The target is a DUF190 domain-containing protein from an Alphaproteobacteria bacterium.

Target sequence: MQIPGEATRLRIHIGANDTFEREPLVDAIIARARAAGLAGATAWRGITGFGAASHIHRVELVLSHDLPVVIELIDDADRIEAFLPVVQQMIGTGLVTRDTVTVLRYGAITEEKREEE

Starting nanobody, numbered sequentially along the chain: QVQLVESGGGSVQAGGSLRLSCAASGYTYGILRMGWFRQAPGKEREGVAALIVGTGKTYYADSVKGRFTVSLDNAKNTVYLQMNSLKPEDTALYYCAAGLAFSKDLLDPGKYDYWGQGTQVTVSA

In silico complex, binder last:
Amino acid sequence: MQIPGEATRLRIHIGANDTFEREPLVDAIIARARAAGLAGATAWRGITGFGAASHIHRVELVLSHDLPVVIELIDDADRIEAFLPVVQQMIGTGLVTRDTVTVLRYGAITEEKREEE
Amino acid sequence: QVQLVESGGGSVQAGGSLRLSCAASGYTYGILRMGWFRQAPGKEREGVAALIVGTGKTYYADSVKGRFTVSLDNAKNTVYLQMNSLKPEDTALYYCAAGLAFSKDLLDPGKYDYWGQGTQVTVSA
Repeated sequence: MQIPGEATRLRIHIGANDTFEREPLVDAIIARARAAGLAGATAWRGITGFGAASHIHRVELVLSHDLPVVIELIDDADRIEAFLPVVQQMIGTGLVTRDTVTVLRYGAITEEKREEE
Repeated sequence: QVQLVESGGGSVQAGGSLRLSCAASGYTYGILRMGWFRQAPGKEREGVAALIVGTGKTYYADSVKGRFTVSLDNAKNTVYLQMNSLKPEDTALYYCAAGLAFSKDLLDPGKYDYWGQGTQVTVSA
């Protein structure tokens, strides 16, 4: 990944109680992104709202407890594009969005590689 | 877990063509890269062609550019290697490989996680 440079940000909107193969879907996506070697992944939970996998029970919305969760992945455009089918196979329903960001800093990487020669 | 089964190898005269197939099964939706490698007797395994599954972008060793084409049929979880204008130096055991992680060098055999059994290609002068 070039720094500073253009990258792709993928946002995956799911319900907090969604699962994949007996695991929380959030954890499964984060683990798979790490195993694939993506630059990073972060998840956060919304205070209020609903995801595509949630629905309103006729009795009470507050009883759902299926609050929205957003997973954010950032990497080069080609890697995000190549990873997207993995996400689509893991989610049943959900909103997935993509946009462009400029990465200004990532870890301790400098503009020139510095090796102990 | 991923299983890979190659087919389509055989003997052909120089200038001929062969089409190799590699059927993938198991945890196929996690595969990010597919590659073809070859190993001649007494030589190291070398990368021939590879593709990124999600985008279809392809990569080739210089020795096969313009002669070989790698392609993917997602519906069948099968990657192909079309080999045209074959030369005796293409004689080798050809392997299919799958990778679950991104890598900068798609033709490095050390960066692949699963391998098939190999299929023999023999090109006679």

All structures and outcomes here are computed predictions, with no experiments behind them.

The first variant, G54Y, underperformed the starting design in silico by a wide margin. G54 in the binder's CDR2 had only grazed the target's helical residues E81, A82 and P85, and with tyrosine there the nanobody could not be placed reliably. The glycine may have sat too close to the helix to leave room for a ring.

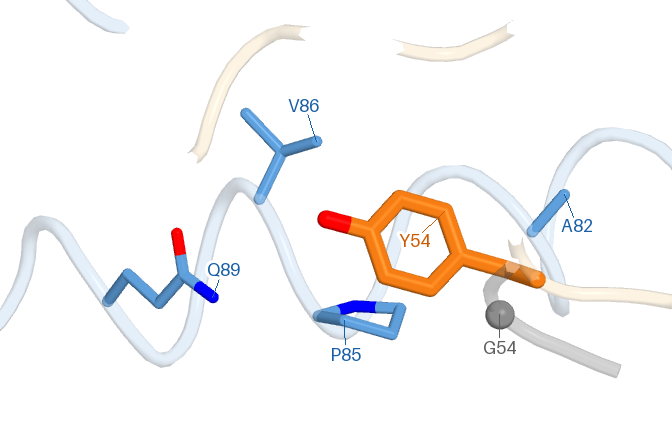
G54Y beside target A82, P85, V86 and Q89, with the old side chain in gray, the new one in orange and target residues in blue. These views use one predicted model apiece and draw its polar contacts as dashes; a bond that most other predictions lack is treated as absent in the text.

With Y27W in CDR1, predicted binding was essentially unchanged. The tyrosine had formed a hydrogen bond with target R32, whereas the tryptophan only brushed target E21. That bond seemed to matter little, and the starting design remained the running best.

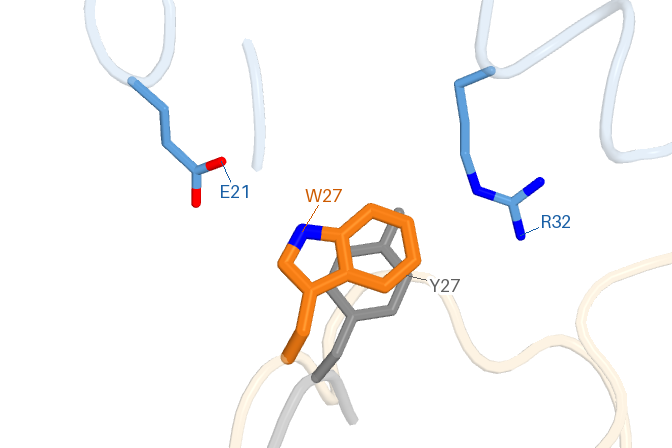
Y27W with target E21 and R32.

F102E in CDR3 sharply reduced predicted binding. The phenylalanine had nestled among target A36, L38, R79, A82 and F83, while its backbone hydrogen-bonded to the backbone of A36. The glutamate variant had no dependable binding mode. Although R79 offered a positive charge, the patch is mostly nonpolar, and burying a carboxylate there was probably costly.

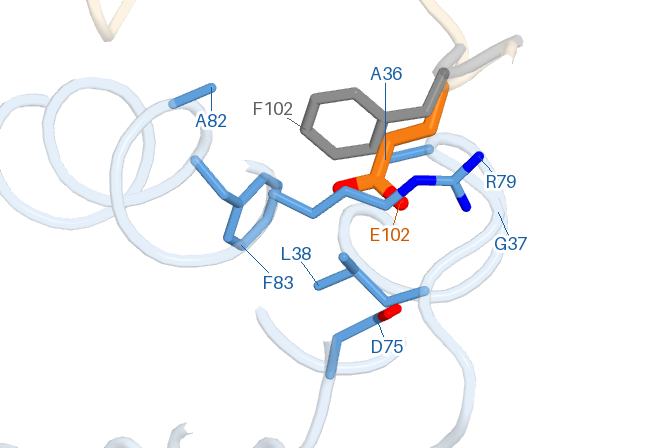
F102E laid onto the earlier design's pose, with target A36, L38, R79, A82 and F83.

Y29W in CDR1 improved the modelled interface and became the running best. The tyrosine had rested against target F20 and Q89 and hydrogen-bonded to E21. Tryptophan gave up that bond, kept F20 and Q89, and also reached target V86 and M90. Covering more hydrophobic surface with the larger ring apparently outweighed the lost polar contact.

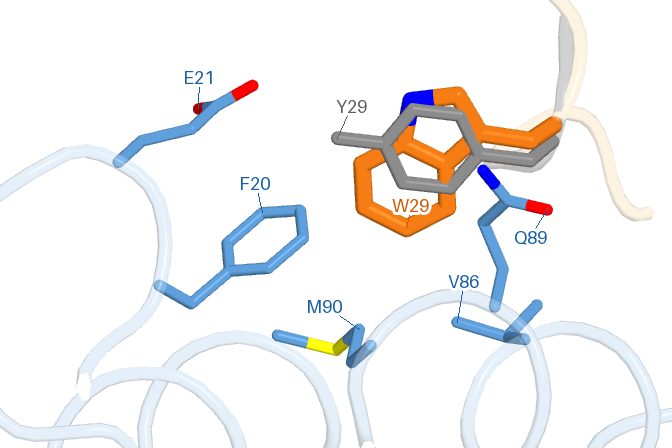
Y29W among target F20, E21, V86, Q89 and M90.

Next came W29S/L100P, which was far inferior by the score and left the binder's position uncertain. Serine removed the ring lying against target F20, V86, Q89 and M90. In CDR3, L100 had made a backbone hydrogen bond to target R32, and proline restricts the backbone and lacks an amide hydrogen. Either edit could have been responsible.

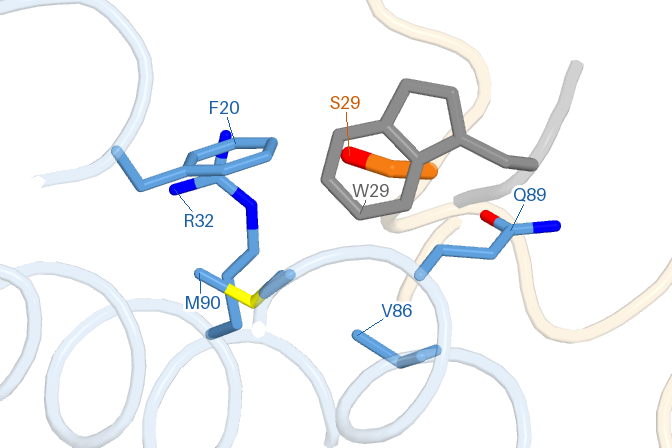
W29S with target F20, R32, V86, Q89 and M90.

Predicted affinity fell steeply with A101I. The binder's A101 had sat against target A36, between two CDR3 residues whose backbones both bonded to the target. No trustworthy complex emerged with isoleucine, which suggested that a branched side chain could not fit at such close range.

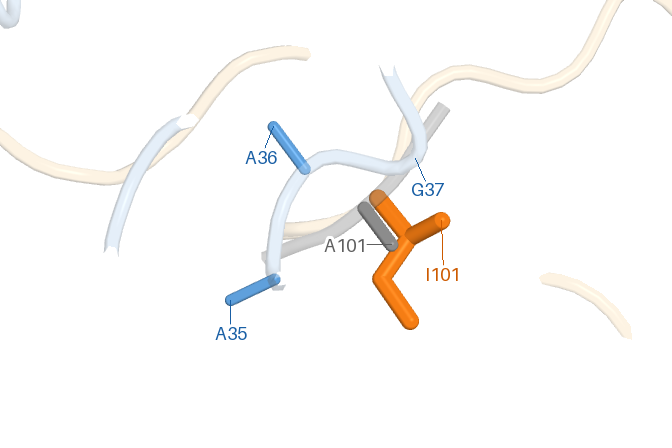
A101I next to target A35, A36 and G37.

A101L likewise underperformed heavily in silico, with no settled placement to replace the alanine's contact with target A36. Leucine branches further from the backbone than isoleucine does, so the shared problem was more likely bulk than the position of the branch.

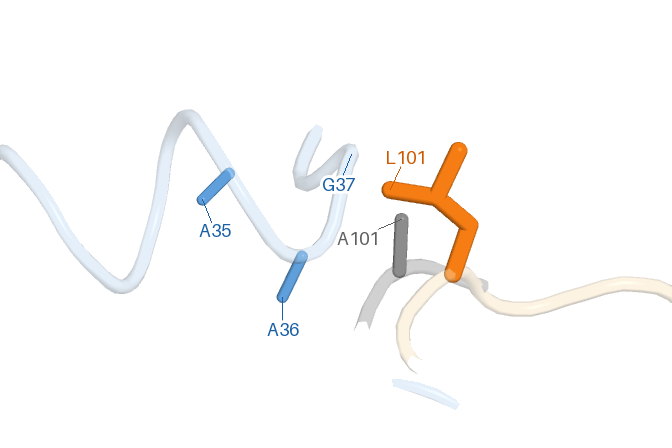
A101L next to target A35, A36 and G37.

For G54M, the modelled interface deteriorated badly. The glycine's light touch on target A82 and P85 gave way to an uncertain arrangement. Even a flexible side chain fared poorly where tyrosine had, pointing to a lack of space or to a loop shape that needs glycine.

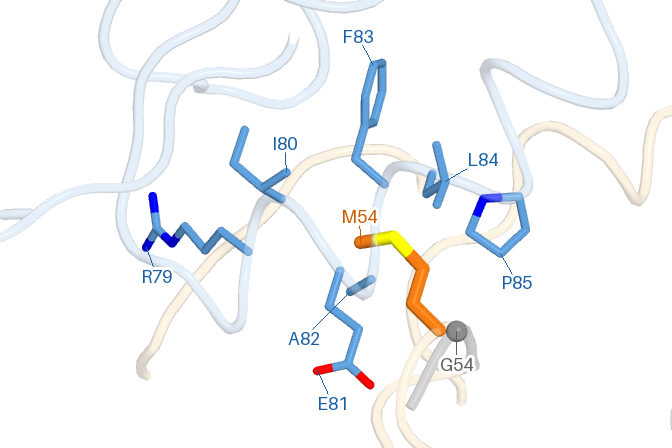
G54M laid onto the earlier design's pose, along target residues R79 to P85.

The pair W29S/F102N greatly reduced predicted binding. It replaced both the ring on the target's F20/V86/M90 patch and the ring on its A36/L38/F83 patch with small polar groups, and the nanobody found no convincing fit. Lost hydrophobic contact was the likely cause, though the share of each edit could not be separated.

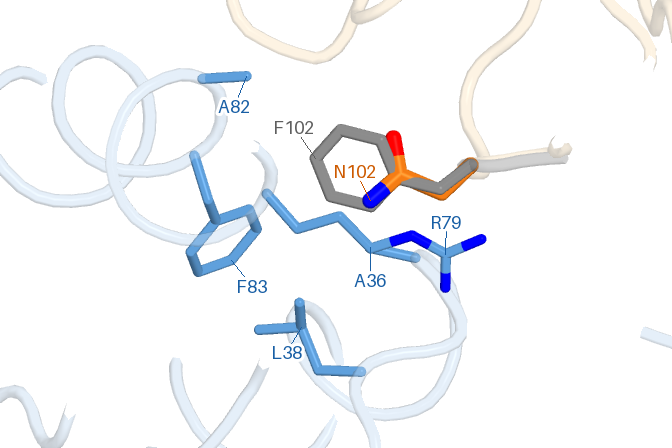
F102N laid onto the earlier design's pose, with target A36, L38, R79, A82 and F83.

W29D was far inferior to the running best by the score, and its orientation on the target was unresolved. Aspartate is short and charged, a poor match for the surface of target F20, V86, Q89 and M90 that tryptophan had covered. As a single edit, it supported the idea that this position needs a large ring.

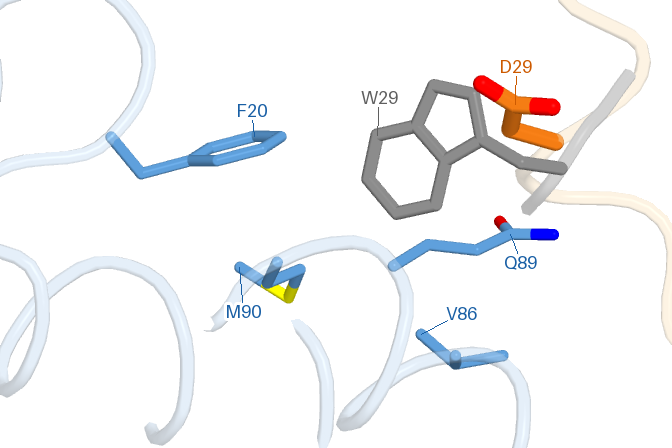
W29D facing target F20, V86, Q89 and M90.

With G30D in CDR1, predicted affinity rose, and the edit joined Y29W in the running best. Glycine had offered only a backbone hydrogen bond to target R32. Aspartate kept it, added a salt bridge to the same arginine, and lay against both R32 and target V86. The binder's Y27 also gained contact with target E21, including a hydrogen bond. The new charge pair was the most plausible source of the gain.

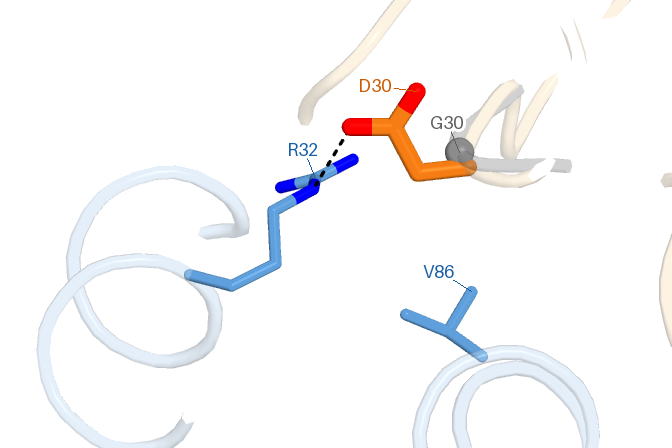
G30D with target R32 and V86.

F102Y made the modelled interface deteriorate severely. It added only a hydroxyl to the ring seated among target A36, L38, R79, A82 and F83, yet the complex could no longer be modelled with confidence. The pocket seemingly had no room or hydrogen-bonding partner for a polar tip.

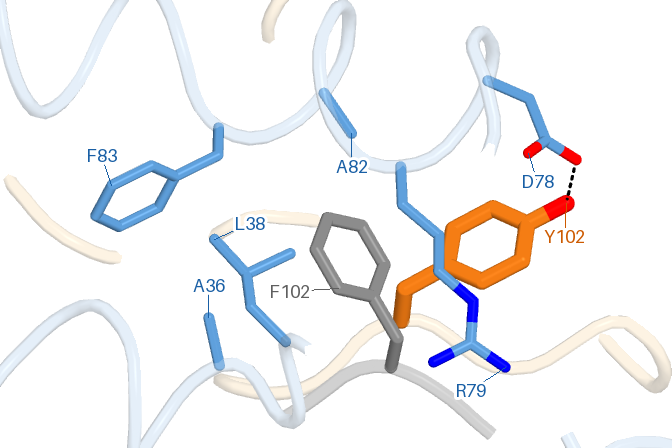
F102Y among target A36, L38, D78, R79, A82 and F83.

Under L100D, predicted binding was much reduced. Leucine had bonded to target R32 through its backbone, and an aspartate might have been expected to attract that arginine, but no stable placement was found. The old contact did not explain this. Possibly a second carboxylate was unfavorable with the binder's D30 already engaging R32, or the loop needed a nonpolar side chain here.

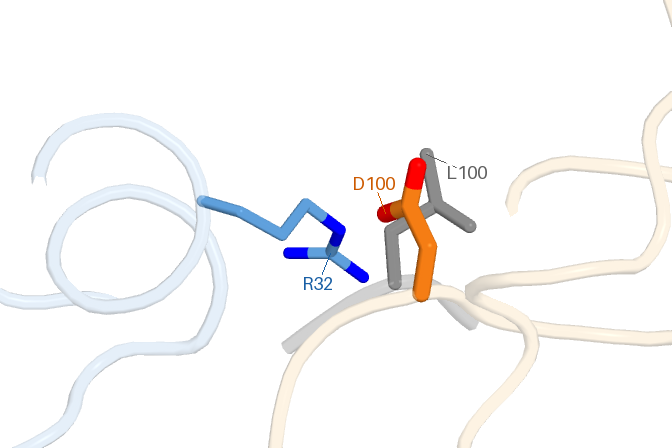
L100D near target R32.

D30H underperformed the running best in silico. Histidine preserved the backbone hydrogen bond to target R32 but lost the salt bridge and the close fit against R32 and V86. A contact between binder K104 and target E117 also disappeared. The result fitted the view that the aspartate's side chain had been contributing, since a mostly neutral histidine cannot pair with arginine in the same way.

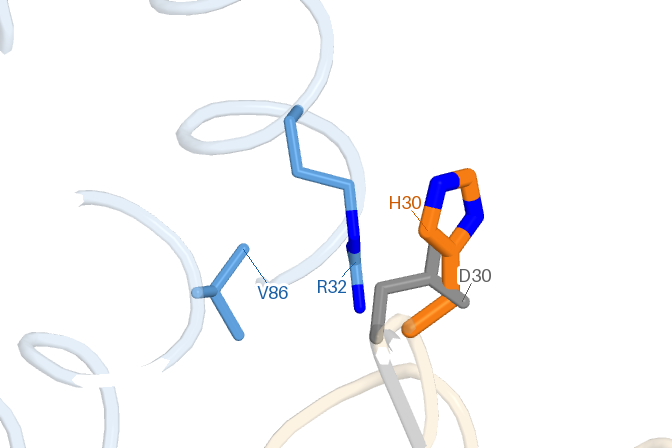
D30H with target R32 and V86.

The variant Y27S/L100F was superior by the score, and both edits were carried forward. Serine gave up the tyrosine's hydrogen bond and other contact with target E21 and formed nothing lasting in return. Phenylalanine retained the backbone bond to target R32 and now also leaned against that residue, as aromatic rings often do with arginine. The contact of binder K104 with target E117 was lost here too. The new ring was an appealing explanation, but neither edit was tested alone.

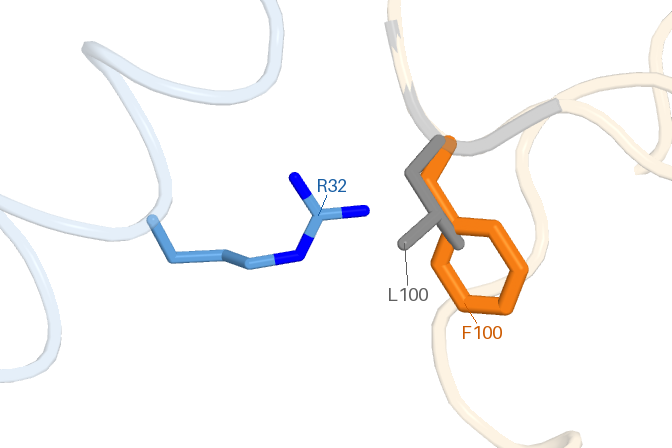
L100F beside target R32.

Predicted affinity fell a long way with D30E/F102W, and the binding mode became unclear. Glutamate kept the charge that had paired with target R32 but moved it one carbon further out. Tryptophan enlarged the ring in the pocket around target A36, L38 and F83. Crowding there would agree with the F102Y result, though glutamate's own effect remained unknown.

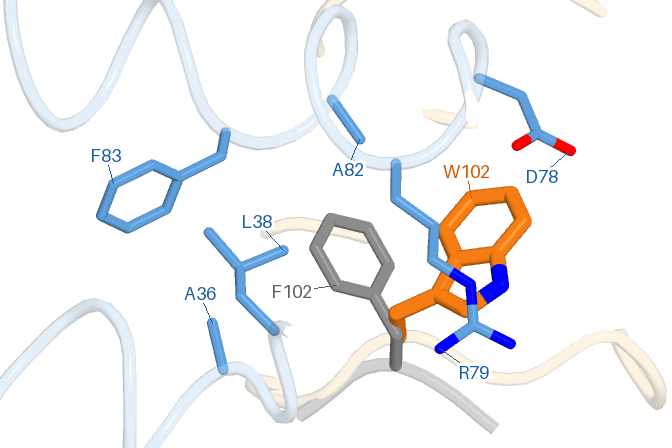
F102W among target A36, L38, D78, R79, A82 and F83.

G54S/F102I also underperformed drastically in silico, giving no credible docked arrangement. Serine added a small side chain where glycine had skimmed target E81, A82 and P85. Isoleucine kept position 102 hydrophobic but lacked the flat ring that had spanned target A36, L38, R79, A82 and F83. Both positions had been sensitive to other edits, so neither could be singled out.

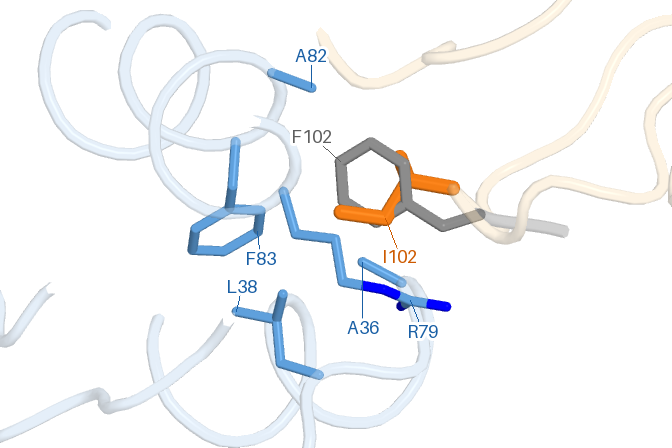
F102I among target A36, L38, R79, A82 and F83.

The best design overall was Y27S/Y29W/G30D/L100F. It was far superior to the start by the score, although its predicted interface was only moderately confident.

Final sequence: QVQLVESGGGSVQAGGSLRLSCAASGSTWDILRMGWFRQAPGKEREGVAALIVGTGKTYYADSVKGRFTVSLDNAKNTVYLQMNSLKPEDTALYYCAAGFAFSKDLLDPGKYDYWGQGTQVTVSA

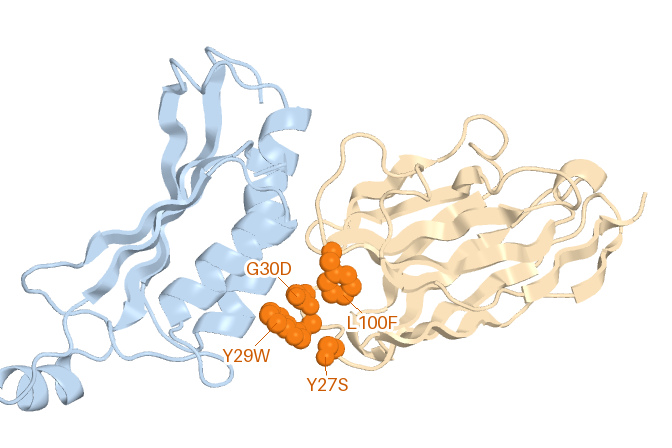
The whole final complex, with the target in pale blue, the binder in pale orange and the side chains that differ from the start as orange spheres.

For this target, the predictions favor two aromatic anchors on a largely helical surface. One is tryptophan at binder position 29, covering target F20, V86, Q89 and M90. The other is phenylalanine at binder position 102, seated among target A36, L38, R79, A82 and F83, with a backbone hydrogen bond to A36. Every variant that replaced this phenylalanine scored far lower, even the one with tyrosine.

Target R32 is the main polar partner, taking backbone hydrogen bonds from binder positions 30 and 100. The predictions favor aspartate at 30 for its salt bridge and a nonpolar residue at 100, where phenylalanine did well in combination with S27. Binder position 27 appears tolerant and needs no lasting target contact. Binder L32, against target A36, and binder T55, against target E81 and A82, complete the interface but were never varied.

Where the binder comes closest, the predictions favor staying small, with glycine at 54 and alanine at 101. They argue against bulk at those two positions, against charged or polar groups at 102, and against aspartate at 29 or 100.